Designing a minibinder against a DUF3240 domain-containing protein

This site on a DUF3240 domain-containing protein from Sterolibacteriaceae posed a problem of mixed chemistry. Nonpolar side chains lay among glutamine, histidine, glutamates and arginines, so a binder had to cover a greasy surface while accommodating polar groups that would otherwise face water.

Target sequence: MRPDSDACLKLILPRALEEQVVEFLLHRPQLAGAFVACAVDGHGSSRFMVSAGEEVRGRTERVKIEILTREDMARELVQELRALLPDTNVSYWITAVLAAGSFS

Starting binder, 85 residues: DEIIKKKILLEIADKIEDTALSLNFYINLANLLKKKIKEVAENGSSEEKYNSYKKEFEHSLEKVVKYGKKLQILLKIYIKVKKIN

Modelled complex:
Amino acid sequence: MRPDSDACLKLILPRALEEQVVEFLLHRPQLAGAFVACAVDGHGSSRFMVSAGEEVRGRTERVKIEILTREDMARELVQELRALLPDTNVSYWITAVLAAGSFS
Amino acid sequence: DEIIKKKILLEIADKIEDTALSLNFYINLANLLKKKIKEVAENGSSEEKYNSYKKEFEHSLEKVVKYGKKLQILLKIYIKVKKIN
Repeated sequence: MRPDSDACLKLILPRALEEQVVEFLLHRPQLAGAFVACAVDGHGSSRFMVSAGEEVRGRTERVKIEILTREDMARELVQELRALLPDTNVSYWITAVLAAGSFS
Repeated sequence: DEIIKKKILLEIADKIEDTALSLNFYINLANLLKKKIKEVAENGSSEEKYNSYKKEFEHSLEKVVKYGKKLQILLKIYIKVKKIN
């Protein structure tokens, strides 16, 4: 975990891309020094979490990746990931982090 | 029968879609890394950074080959299944 982390970047992406995105993040520890991934199912009336086609076919399986970092690094990651995943149903949001640390 | 055939074709189509996503990712990553390598060469950045980007670029090309081959196999399977009575 980075000592000056003030933001959390949250990504929702197709499960098929989990390995590739995790690998990409691992090569960029300066931008993404601490992150977790979990399987989720996308739901909702908007296309923010899942496309209409994915919902009809029962392909709502998504991965949520949460990256604890600085805001400027989170925004840089979003820019790079947009270039890697054009026209892909990837959703993101960035939240402020009031405090971050580890007990070790 | 036709119901089972349609279900099989949809499953293959889903695998084709997933494979195409992975292939596109690595093609785009290779292009990004080519730009990073050029920038590092122009900046006079460390040899370590240059070599790291070059290794990642070569890895991305290996992945393009891998997913390209997988896509070709899936397309051939789709066509064969579609021709079954």

All structures and effects on binding described here were computed, not measured.

In the starting model, the binder's first helix ran across the site. Its Asp14, Glu17 and Asp18 faced target Arg57 and Arg59, its Ser22 and Tyr26 met target Gln20, and its Phe25, Leu29 and Leu32 covered the patch around target Phe24 and Leu84. The second helix reached target Glu23, His27 and Arg28. Each variant was made from, and compared with, the best design so far, called the parent.

Under E39A, predicted binding was essentially unaffected. Neither glutamate nor alanine at this first-helix position made a lasting contact with the target, so removing the charge apparently cost the interface little. The starting design remained the parent.

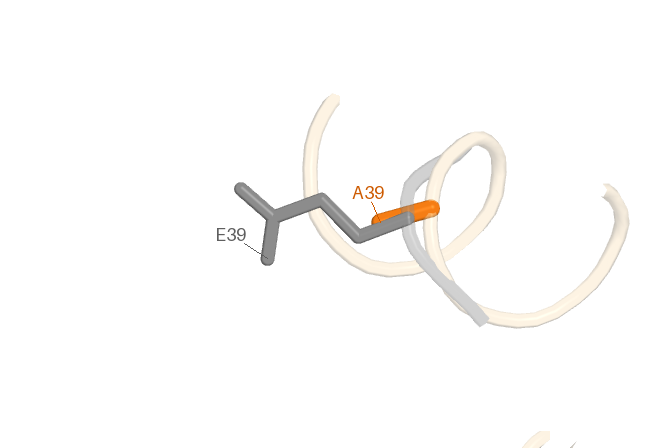
E39A, with the old side chain gray and the new one orange; target residues, blue in close-ups, are too distant to be drawn here. Each close-up shows one of several predicted models, with close polar atoms joined by dashes; the discussion ignores those that don't recur across predictions.

Variant H59D roughly matched the parent in predicted affinity and was not kept. His59, on the binder's second helix, had hydrogen-bonded to target Glu23, whereas aspartate found no steady partner. An acid is a poor match for glutamate, but the result suggested that the original bond was dispensable.

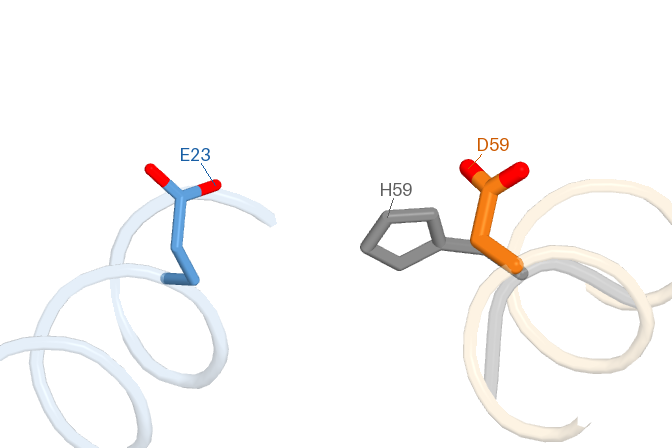
H59D beside target Glu23.

When Y26H+E56D+H59N was introduced, the prediction was weaker binding, and the parent stayed. Binder Tyr26 had rested against target Gln20 and hydrogen-bonded to Glu23, while histidine bonded only to Gln20. The shorter Asp56 still touched target His27 but lost the salt bridge to Arg28, and Asn59 let go of target Glu23. Elsewhere on the binder, Ser22 lost its hydrogen bond to target Gln20 and Leu21 left target Pro14, although Lys63 gained a salt bridge to target Glu23. Reduced reach at position 56 was a plausible cause, but it was not tested alone.

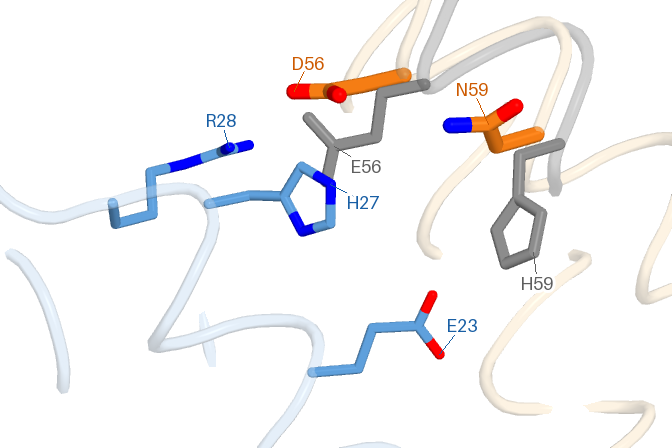
E56D and H59N with target Glu23, His27 and Arg28.

Under L21V+L29F+K36R, predicted binding was far worse. Along the parent's first helix, Leu21 had lain against target Pro14 and Leu17, Leu29 had touched target Phe24 and Leu84, and Lys36 had paired with target Glu80. The variant could not be placed reliably on the target, so its contacts offered no explanation, and it was dropped. A rigid ring at position 29 may have crowded the patch, though the other substitutions could have contributed.

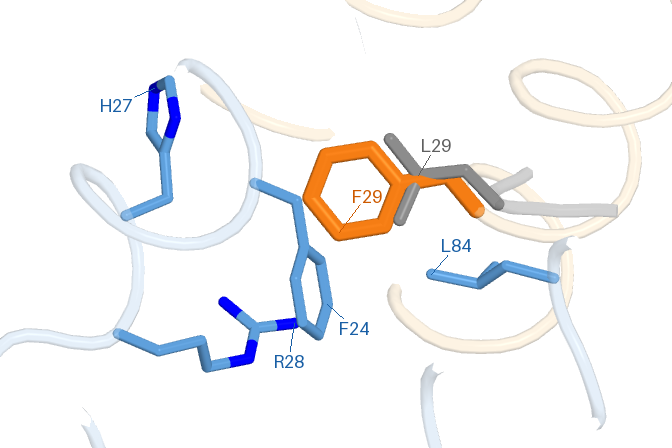
L29F with target Phe24, His27, Arg28 and Leu84.

Variant L29E+K36V+E56D fell far below the parent in predicted affinity and was discarded. Again, no trustworthy bound arrangement emerged. Glutamate at binder position 29 would have brought a charge against target Phe24 and Leu84, valine could not have paired with target Glu80, and aspartate had already fallen short of target Arg28. Any of these might have mattered.

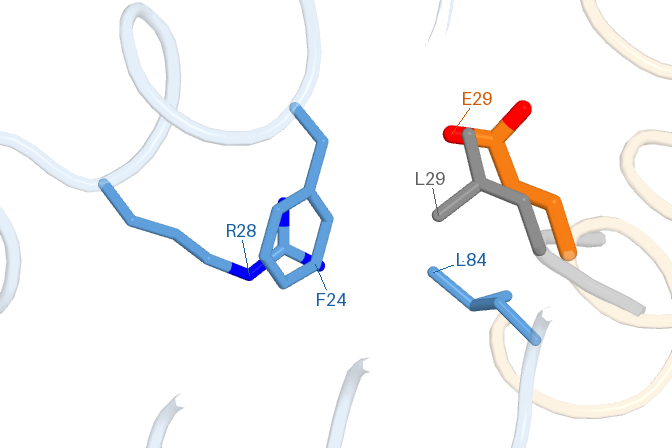
L29E with target Phe24, Arg28 and Leu84.

With L21D+F25M+L29M introduced, the prediction was a large impairment, and the parent was retained. Binder Asp21 only grazed target Leu17. Met25 preserved the contacts of Phe25 with target Gln20, Val21, Leu84 and Leu85 but lost Phe24, while Met29 touched the same partners as leucine had. Binder Lys36 lost its salt bridge to target Glu80, and binder Tyr67 gained a hydrogen bond to target Gln20. A charge beside a nonpolar surface and the loss of an aromatic ring were both likely costs, but they could not be separated.

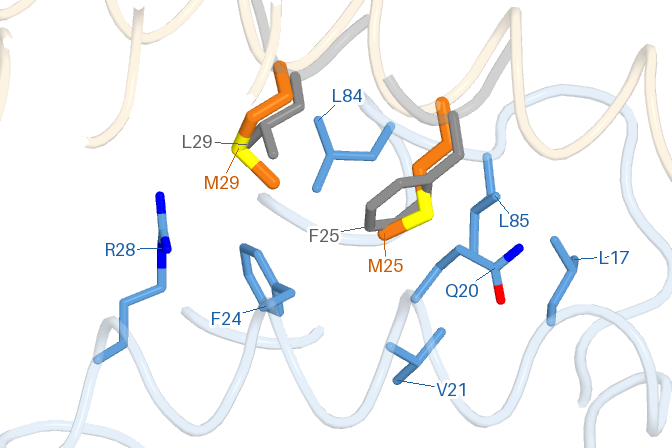
F25M and L29M among target Leu17, Gln20, Val21, Phe24, Arg28, Leu84 and Leu85.

Under Y67W, modelled binding was about the same. Tyrosine at this second-helix position only brushed target Gln20, and so did tryptophan. The larger ring seemingly found no more surface to cover and was not adopted.

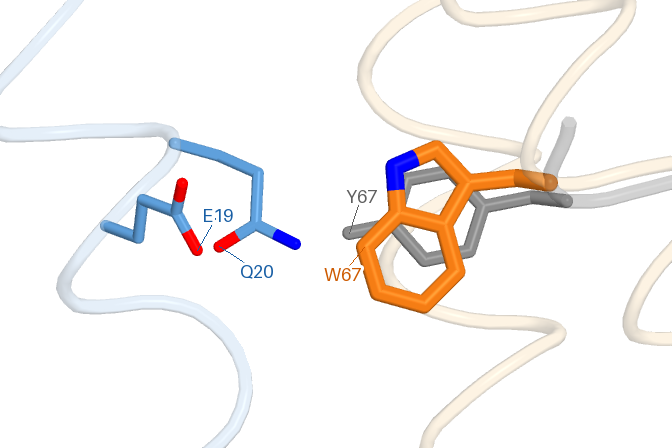
Y67W near target Glu19 and Gln20.

Variant K7A+Y26Q+L32M increased predicted affinity and became the parent. All of these positions lay on the first helix, where residue 7 had no steady target contact before or after. Gln26 gave up the tyrosine's hydrogen bond to target Glu23 and formed one to Gln20, against which it also rested. Met32 kept target Leu84 and reached Phe24 as well, as suits a longer, flexible nonpolar chain. On the second helix, Lys63 paired with target Glu23 and Tyr67 settled against target Gln20. The gain probably arose at position 26, position 32 or both, but neither was isolated.

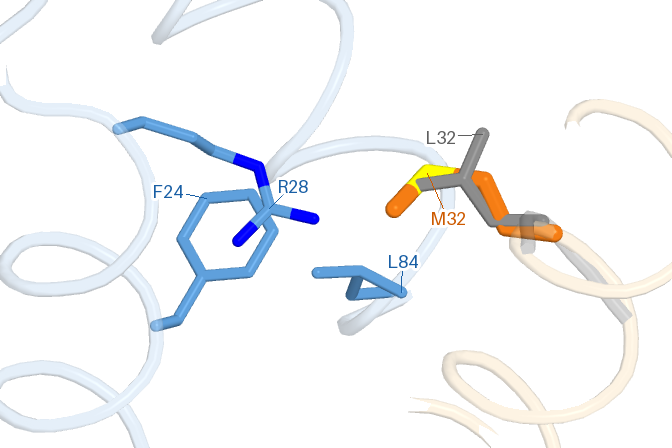
L32M with target Phe24, Arg28 and Leu84.

When E56H+K63Y+Y67T was introduced, predicted binding declined, and these second-helix substitutions were left behind. His56 touched target Phe24 and His27 but lacked the salt bridge to Arg28, leaving binder Lys36 near that like charge. Tyr63 leaned on target Glu23 without the lysine's charge pairing, and Thr67 no longer reached target Gln20. Binder Ser22 moved its hydrogen bond from target Gln20 to the backbone of Ala16. Poorer charge matching may have outweighed the added packing.

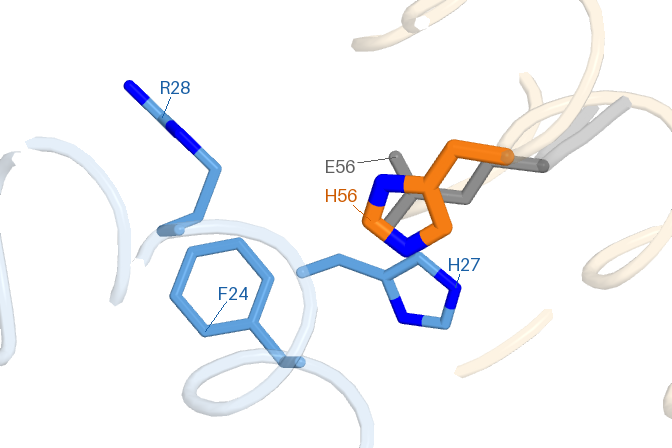
E56H with target Phe24, His27 and Arg28.

Under L29Q, predicted binding was worse, so leucine stayed. Binder Leu29 had sat against target Phe24 and Leu84, whereas glutamine merely skimmed them and Arg28. The salt bridge from binder Lys36 to target Glu80 also disappeared. This single substitution suggested that position 29 needed a well-fitting nonpolar side chain, since an amide gains little by leaving water for a greasy surface.

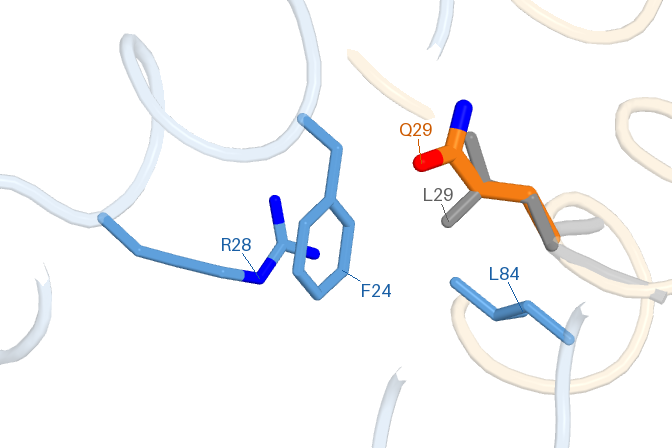
L29Q with target Phe24, Arg28 and Leu84.

Variant S22I surpassed the parent in predicted affinity and replaced it. Serine on the first helix had hydrogen-bonded to target Gln20, and isoleucine packed against that residue instead. Binder Lys63 now supplied a hydrogen bond to Gln20, while binder Gln26 and Tyr67 stopped packing against it. Glutamine has a hydrocarbon stem as well as a polar tip, so covering it while neighbours satisfied the amide may have been the advantage.

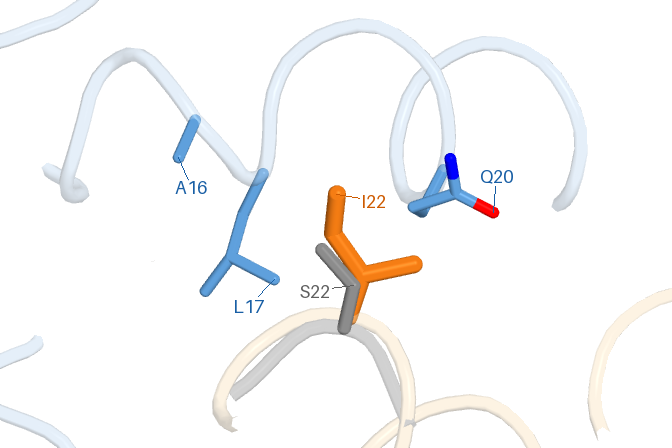
S22I with target Ala16, Leu17 and Gln20.

With L21F+H59Q+K63R introduced, the computed verdict was weaker binding, and the parent stood. Binder Phe21 met target Pro14 and Leu17 just as leucine had. Gln59 lost the hydrogen bond to target Glu23 and hardly touched His27, while Arg63 made only glancing contact with target Gln20 and Glu23 in place of the lysine's bonds. Losing these polar links together may have hurt, although a poor fit of the larger ring could not be excluded.

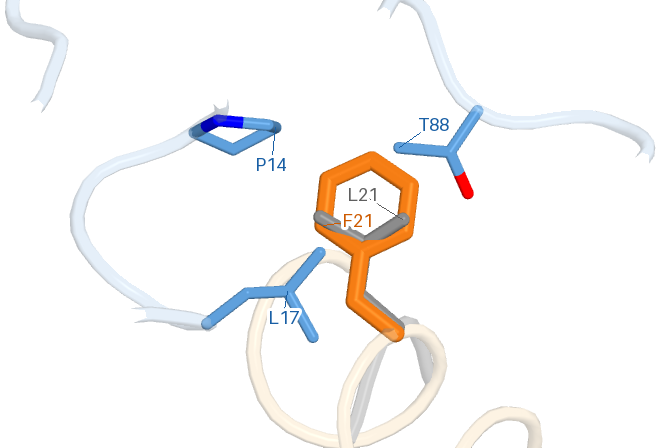
L21F with target Pro14, Leu17 and Thr88.

Under D14M, predicted binding hardly changed, and aspartate was retained. Methionine on the first helix lay against target Arg57, replacing a salt bridge to Arg59. Binder Glu17 and Asp18 also lost their salt bridges to these arginines, while binder Lys63 gained one to target Glu19. Either the new contacts compensated, or the original charge pairs contributed little.

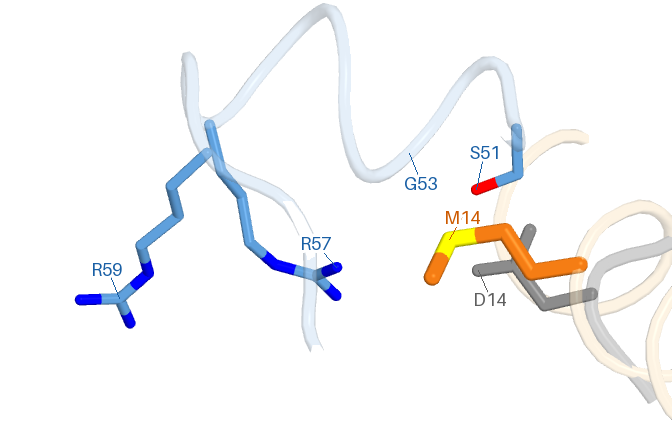
D14M with target Ser51, Gly53, Arg57 and Arg59.

Variant L21A was about level with the parent in predicted affinity and was not carried forward. Alanine kept contact with target Leu17 but lost Pro14. Bulk at binder position 21 thus appeared unnecessary, making the smaller size of valine an unlikely explanation for the earlier result with L21V+L29F+K36R.

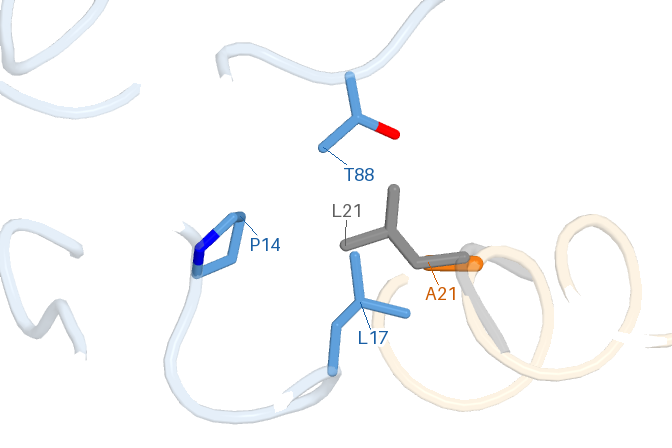
L21A with target Pro14, Leu17 and Thr88.

When N28K was introduced, the prediction was no appreciable change, and the parent stayed. Asn28 on the first helix had touched target Leu84 and hydrogen-bonded to its backbone. Lysine lost that bond but lay along Leu84 and Pro86, its long hydrocarbon stem perhaps making up the difference.

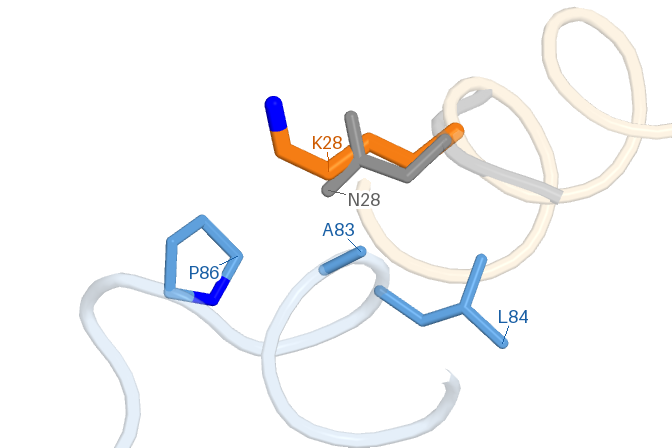
N28K with target Ala83, Leu84 and Pro86.

Under K63Q, modelled binding was much the same, and the substitution was not kept. Binder Lys63 had hydrogen-bonded to target Gln20 and paired with Glu23, whereas glutamine scarcely reached Gln20. Those bonds seemed individually expendable, so their loss alone was unlikely to explain the declines in variants containing K63Y or K63R.

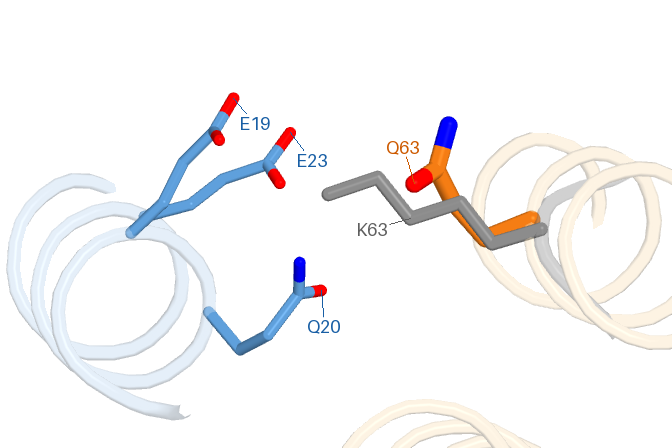
K63Q with target Glu19, Gln20 and Glu23.

The best design overall carried K7A+S22I+Y26Q+L32M. It was predicted to bind better than the starting design, and its interface was modelled with confidence.

Final sequence: DEIIKKAILLEIADKIEDTALILNFQINLANMLKKKIKEVAENGSSEEKYNSYKKEFEHSLEKVVKYGKKLQILLKIYIKVKKIN

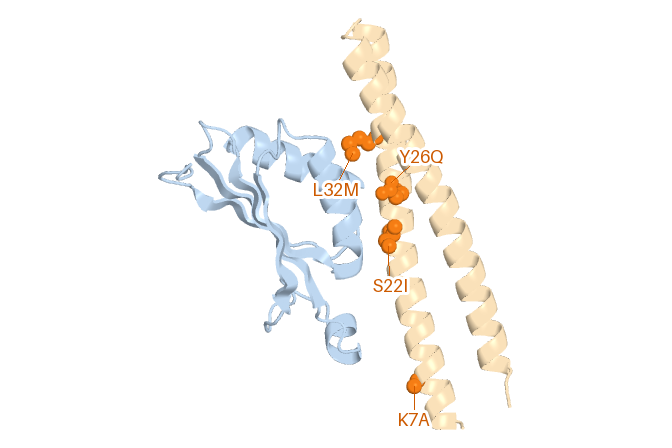
The final complex, with the target pale blue, the binder pale orange and side chains that differ from the start as orange spheres.

The predictions favored a binder whose first helix covered target Phe24 and Leu84 with nonpolar side chains. Leucine at binder position 29 had the most direct support, while the evidence for aromatic Phe25 and flexible Met32 came from combined substitutions. Around target Gln20, they favored nonpolar Ile22, accompanied in the best design by hydrogen-bonding Gln26. Binder Lys36 and Glu56 offered opposite charges to target Glu80 and Arg28 and appeared worth keeping, although neither was changed alone. Binder positions 14, 21, 28, 39, 59, 63 and 67 each tolerated a single substitution without benefit. The predictions argued against a polar residue at position 29 and, less certainly, against a ring there, a charge at position 21, removal of the ring at position 25, or stripping several second-helix polar contacts at once.